# Fitting a minibinder to a NUDIX hydrolase

The surface covered by this binder ran along the strands of a NUDIX hydrolase from Actinomycetes, taking in nearby helices and loops. The 68-residue minibinder laid an extended strand against it, with its first helix and its tail on either side. All structures and outcomes here were computed, and none was measured in an experiment.

Target: MMLHRKTDELTQWEIPGGKLEPGEEPEQTAVRELREEVGVEVDIERRLGEREFFQGDCRMVYTWFLAAITSGRPEPLEPIHDRLSYHHVAEWADMVDQLSPNSRNFISEVSRGGISL

Starting binder: LRPEEYLPALEAAIAIRRLGDAAERRDAALAYLRENGRDPDDVDDLLNVGRFFVFPVDGSDDPDIDPN

Modelled complex:
């Protein structure tokens, strides 16, 4: 599942997620962001990987999880998102020019064997 | 599964995931596909309905930095 961002500044497909809040572990952030952005309850099934990237001068530590819906139907709840997609990950290679930088990093790690799905 | 099949199958996939072992889950998924006139080759796609990726990120509280 991916969210389509459509704003005046940016149009892209992106994996759901966001920044940790003070006192959160990454698993807690993942569950909270999915409630806020998508309106679902989930179980975190697997930690897929952790990578460090820089955005400008900021060191950013990304953690990717596999999640499974336990209740609710997915819908785009934030104004910046206009729709959802249920593309299989194998289809992402055909849309790489539409992906967010983070989603491109994720699929690159999957393709090189750095993340095992 | 085709996009129009995904959301209707979500409640079934949630229930199937609660079953105790992989053989029970696969048999229940095949039964769902048969009962709904669907191709049994879709069984692995059905087992994965409602599974997806999510990314928490740490390192900045600057609201102008977009982690995507």
């Amino acid at each position: 599942m991916m969210l389509h961002r459509k704003t005046d500044e940016l149009t892209q497909w992106e994996i759901p997620g966001g920044k940790l809040e003070p006192g959160e572990e990454p698993e807690q952030t993942a569950v909270r962001e999915l409630r806020e952005e998508v309106g679902v309850e989930v179980d975190i099934e697997r930690r897929l990987g952790e990578r460090e990237f820089f955005q400008g001068d900021c060191r950013m530590v990304y953690t990717w999880f596999l999640a499974a819906i336990t209740s609710g139907r997915p819908e785009p709840l934030e104004p910046i998102h206009d729709r959802l997609s249920y593309h299989h990950v194998a289809e992402w290679a055909d849309m790489v020019d539409q992906l967010s930088p983070n989603s491109r990093n994720f699929i690159s790690e999957v393709s090189r064997g750095g993340i095992s799905l | 599964l085709r996009p129009e099949e995904y959301l209707p199958a979500l409640e079934a996939a949630i229930a199937i995931r609660r079953l105790g072992d992989a053989a029970e889950r696969r048999d229940a998924a095949l039964a769902y596909l048969r009962e709904n006139g669907r191709d049994p080759d879709d069984v692995d796609d059905l087992l994965n309905v409602g599974r997806f990726f999510v990314f928490p990120v740490d390192g900045s509280d600057d609201p102008d930095i977009d982690p995507n």

Each variant was built on, and compared with, the best design so far, called the working design. Its changes came in pairs, so their separate effects were uncertain.

## 1. R18H and V57L

With R18H and V57L, computed binding went down. Position 18, in the first helix, went from grazing target Thr70 to making no steady contact. On the strand, Leu57 kept valine's backbone hydrogen bonds but traded packing on target Gly18 for target Phe53. The longer side chain may have fitted less neatly.

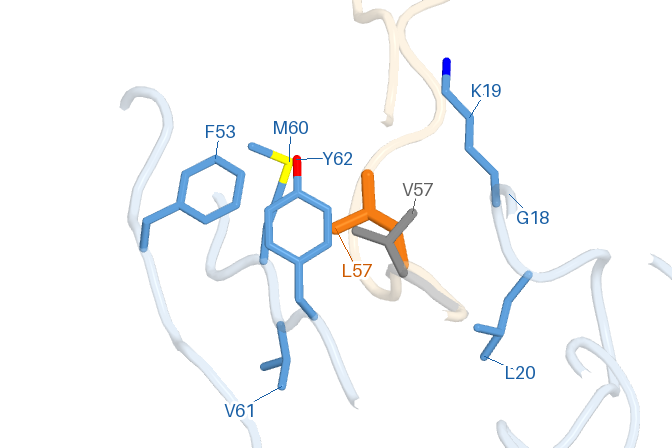
V57L near target Gly18, Lys19 and Phe53, with the old side chain gray, the new one orange and target residues blue. The close-ups each come from a single predicted structure, whose polar contacts are dashed; the text counts only contacts that most of the models share.

## 2. D58I and P67H

D58I and P67H were predicted to destabilize the complex. Ile58, on the strand, gained packing on target Pro26, Glu50 and Val61, while His67, in the tail, lost proline's contact with target Lys19. Binder Phe55 also lost a backbone bond to target Gly18. Those losses perhaps outweighed the added packing.

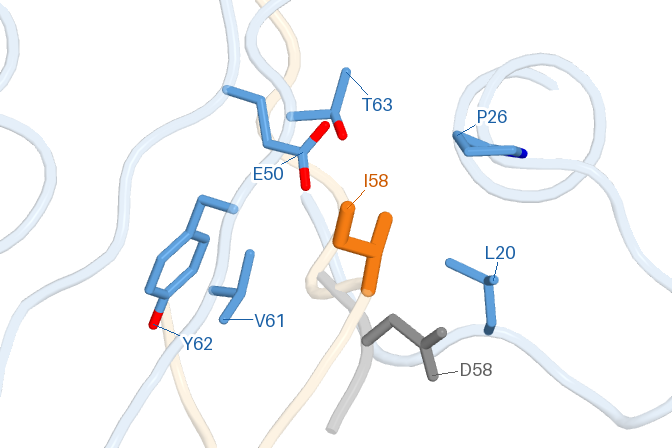
D58I beside target Leu20, Pro26, Glu50 and Val61.

## 3. L10A and P63A

The modelled interaction got much weaker with L10A and P63A. Leu10 had reached from the first helix to target Ile69 and Pro74, whereas the short alanine held no steady contact. Tail position 63 only brushed target Lys19 with either residue, making the lost helix contact the likelier cause.

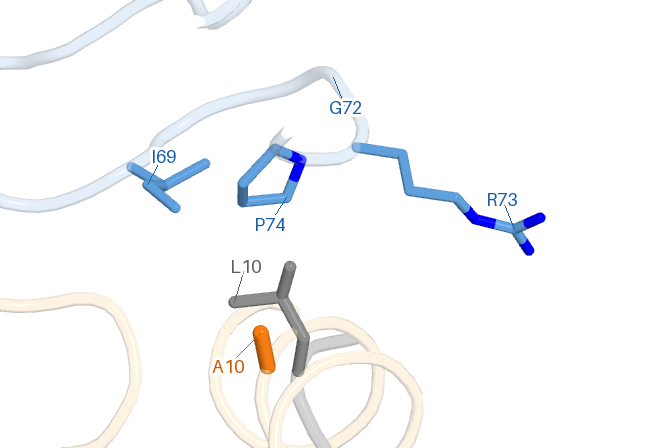
L10A near target Ile69 and Pro74.

## 4. F55P and N68Q

The variant carrying F55P and N68Q underperformed in silico. Binder Phe55 had sat mid-strand among target Ile15, Pro16, Gly17, Tyr62, Trp64 and Asn102. Proline, which is smaller and lacks a backbone NH, kept only Ile15 and Trp64 and lost the backbone bonds to Pro16 and Gly18. A new backbone bond from terminal Gln68 to target Asn102 apparently could not compensate.

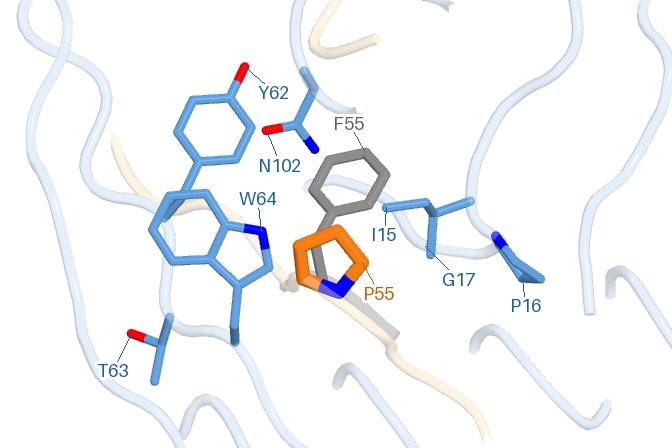
F55P among target Ile15, Pro16, Tyr62 and Trp64.

## 5. G50L and P67K

After G50L and P67K, the binder was predicted to bind more weakly. Leu50, just before the strand, kept glycine's backbone bond to target Ile69 and added packing there. In the tail, Lys67 gave up proline's contacts with target Lys19 and Tyr62 and lay against target Leu10. The rigid proline may have helped seat the tail.

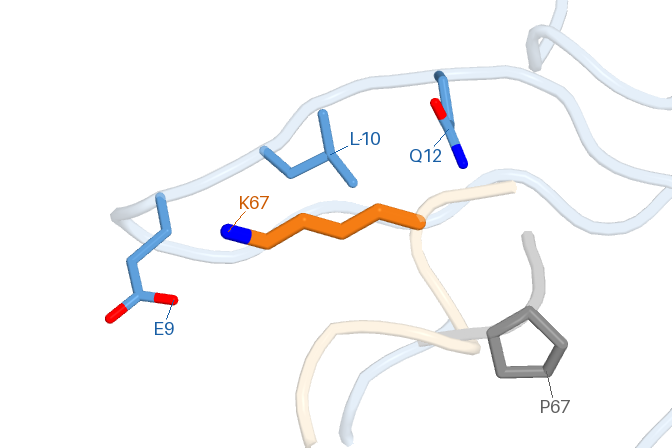
P67K near target Glu9, Leu10 and Gln12, with the old binder laid onto the new pose.

## 6. F52L and P56A

F52L and P56A were predicted to stabilize the complex, and both entered the working design. On the strand, Leu52 retained phenylalanine's contacts with target Met1, Leu34 and Ile69. Ala56 still touched target Pro26 and Thr29 and bonded to the Thr63 backbone, but lost packing on Ala30, Thr63 and Phe65. The contacts did not explain the gain, although removing a proline may have let the strand adopt a more regular shape.

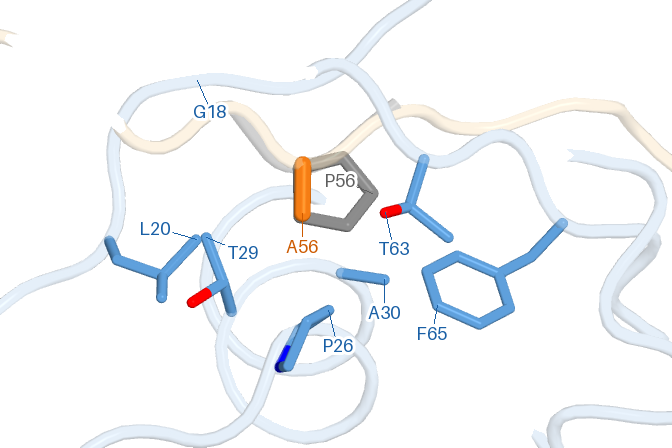
P56A beside target Pro26, Thr29, Ala30, Thr63 and Phe65.

## 7. L52F and V54F

Combining L52F with V54F lowered computed binding. Both side chains pointed from the same face of the strand and had shared target Leu34. The restored Phe52 lost that contact, while Phe54 exchanged packing on target Ala30 and Phe65 for Pro16. Two rings may have crowded this hydrophobic patch.

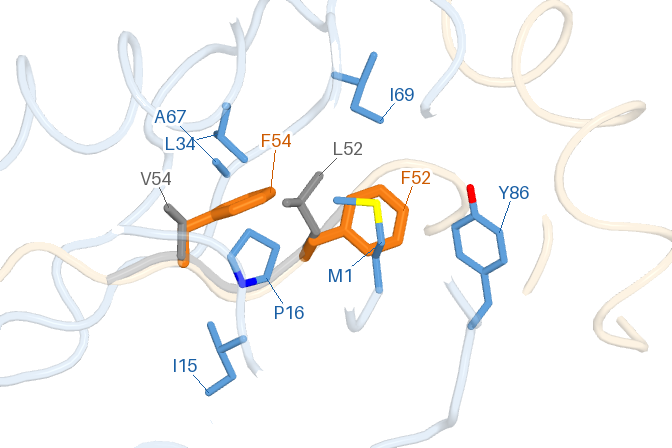
L52F and V54F near target Met1, Pro16, Leu34 and Ile69.

## 8. F53L and F55V

F53L and F55V, on the strand's opposite face, weakened the modelled interaction. Leu53 kept target Trp92 and Phe106 and gained Ile15, but no longer reached Leu48, Leu66, Val89 or Leu117. Val55 preserved its backbone bonds while losing packing on target Pro16, Gly17 and Gly18. The smaller side chains probably left this face underfilled.

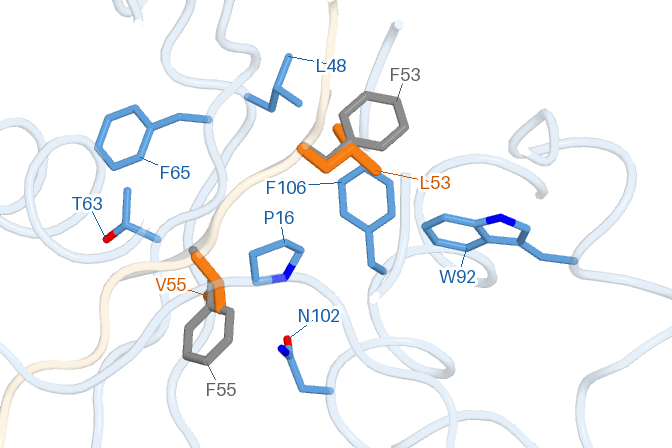
F53L and F55V among target Pro16, Leu48, Trp92, Asn102 and Phe106.

## 9. L52W and V54K

Computed binding fell sharply with L52W and V54K. Trp52 lost target Leu34 and extended toward Pro74 and Tyr86. Lys54 traded packing on target Phe65 for Pro16, bringing a charge into hydrophobic surroundings without a salt bridge. Binder Phe55 lost its backbone bond to target Gly18 too, suggesting that bulk and charge had disturbed the strand.

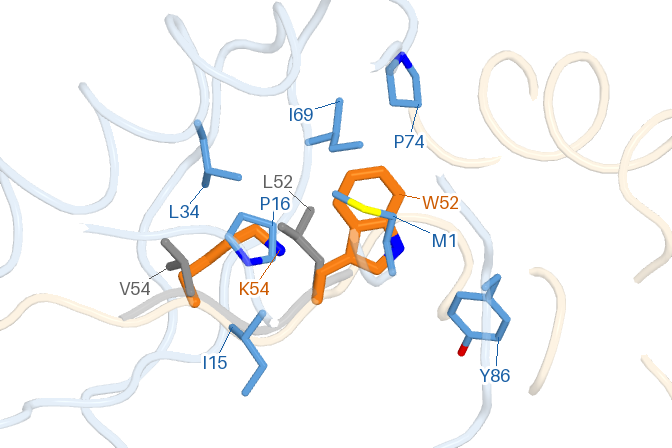
L52W and V54K near target Pro16, Leu34, Pro74 and Tyr86.

## 10. V54L and D58Y

V54L and D58Y left predicted binding about level, and neither was kept. Leu54 still packed on target Ala30 and Leu34, exchanging side-chain contact with Phe65 for Ala67. Tyr58 retained aspartate's contacts and added packing on target Val61. A modestly larger aliphatic residue thus seemed tolerable at 54.

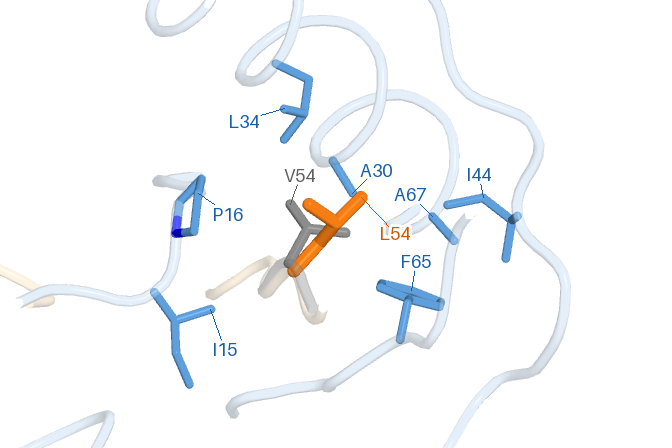
V54L beside target Ala30, Leu34, Phe65 and Ala67.

## 11. L7D and R38L

The variant with L7D and R38L outperformed in silico and became the working design. In the first helix, Leu7 had rested on target Arg73, Pro74 and Tyr86. Aspartate gave up Pro74 but formed a salt bridge with Arg73 and a hydrogen bond with Tyr86, matching both polar side chains. That plausibly explained the gain, though loop position 38, which had no steady target contact before or after, could have acted indirectly.

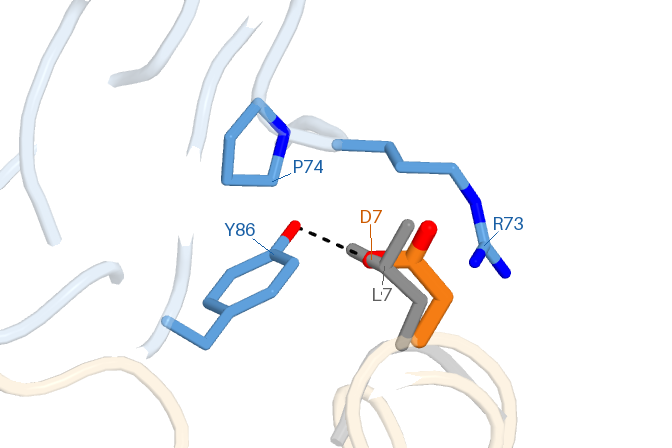
L7D beside target Arg73, Pro74 and Tyr86.

## 12. D7G and L10N

Computed binding barely moved with D7G and L10N, which were not carried forward. Gly7 lost the salt bridge and the Tyr86 contacts but made a backbone hydrogen bond to target Arg73. Asn10 replaced packing on target Ile69 and Arg73 with a hydrogen bond to the Gly72 backbone. Unlike alanine, it stayed engaged, so the helix appeared to have more than one way to hold this loop.

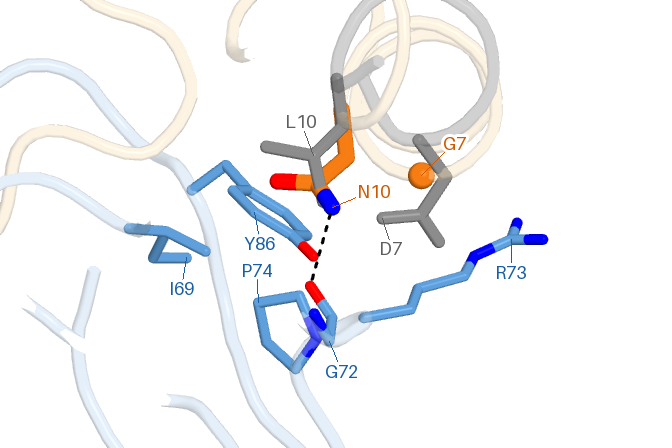
D7G and L10N near target Ile69, Gly72, Arg73 and Tyr86.

## 13. E24A and I65A

E24A and I65A made little difference in silico, and the working design stood. Position 24, in the second helix, made no steady target contact either way. In the tail, Ala65 lost isoleucine's packing on target Gln55 but kept the backbone bond to Lys19, suggesting that the side chain contributed little.

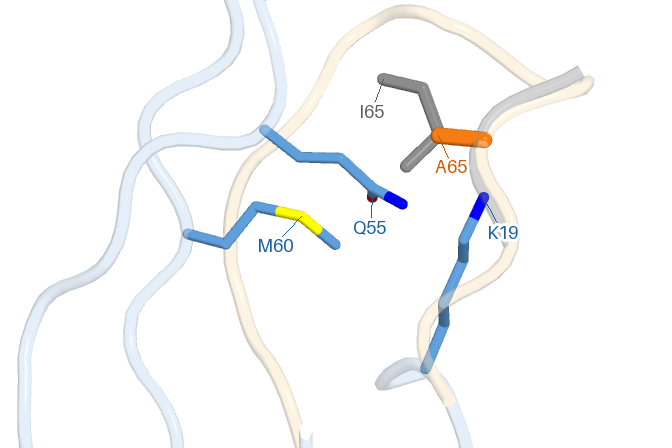
I65A near target Lys19, Gln55 and Met60.

## 14. V54T and F55L

V54T and F55L gave a binder predicted to bind more weakly. Thr54 hydrogen-bonded to the backbone of target Pro16 but lost packing on Ala30. Leu55 kept the strand's backbone bonds, yet lost several contacts, including target Tyr62 and Trp64. Losing those aromatic neighbors may have cost more than the new bond returned.

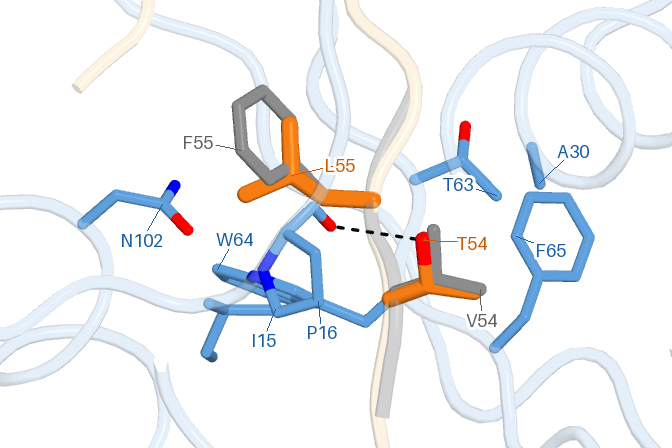
V54T and F55L among target Pro16, Ala30, Trp64 and Phe65.

## 15. L52W and V54F

L52W and V54F were predicted to destabilize the complex greatly. Trp52 again left target Leu34 for Pro74 and Tyr86, while Phe54 swapped packing on target Ala30 and Phe65 for Pro16 and Ala67. The drop was larger than with phenylalanine at both positions in variant 7, pointing to tryptophan as too bulky at 52.

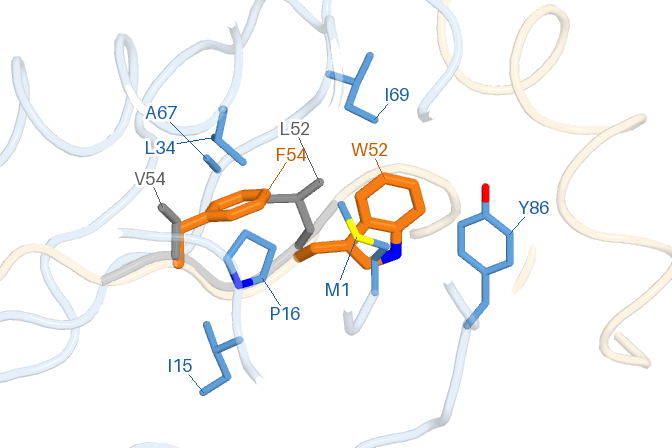
L52W and V54F near target Pro16, Leu34, Ala67 and Tyr86.

## 16. R17Y and D61E

With R17Y and D61E, the modelled interaction got weaker. Tyr17, in the first helix, still packed on target Ala68, but replaced arginine's hydrogen bond to the Ile69 backbone with one to Asp43. Binder Asp7 also lost touch with target Tyr86, hinting that the helix had shifted. Loop position 61 had no steady contact in either form.

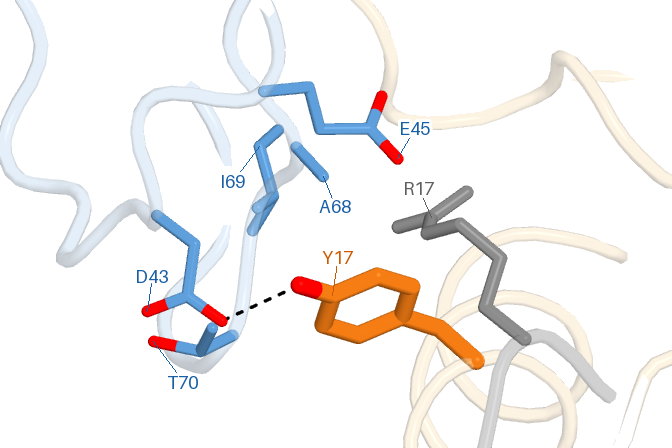
R17Y near target Asp43, Ala68 and Ile69.

## What the target wants

The best design was variant 11, carrying L7D, R38L, F52L and P56A. It far outperformed the starting binder in silico, and its interface was predicted with confidence.

Final binder: LRPEEYDPALEAAIAIRRLGDAAERRDAALAYLRENGLDPDDVDDLLNVGRLFVFAVDGSDDPDIDPN

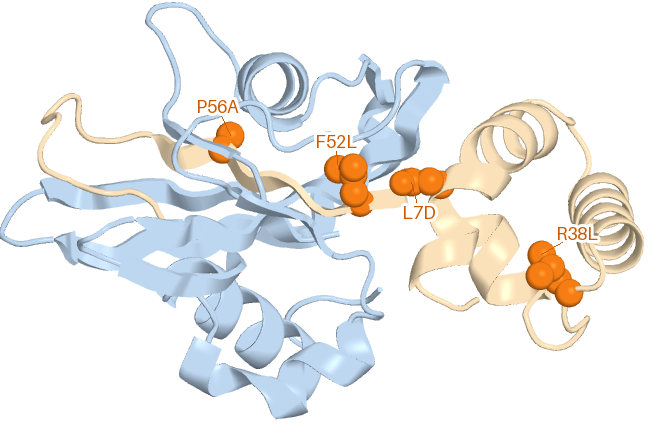
The whole final complex, with the target pale blue, the binder pale orange and side chains that differ from the start as orange spheres.

The predictions favored an interface carried by binder positions 50 to 58, with backbone hydrogen bonds to target Gly18, Leu20 and the strand from Val61 to Ile69. One face suited modest side chains: leucine at 52, valine or leucine at 54 and alanine at 56. The other suited phenylalanines at 53 and 55, followed by valine at 57.

In the first helix, the models favored Asp7 beside target Arg73 and Tyr86, a residue at 10 able to reach the target, and Arg17 against the Ile69 backbone. Glycine at 7 with asparagine at 10 did about as well. In the tail, they preferred Pro67 and tolerated a smaller residue at 65.

The predictions argued against tryptophan at 52, aromatic or charged residues at 54, alanine at 10, proline within the strand, and shrinking the rings at 53 and 55.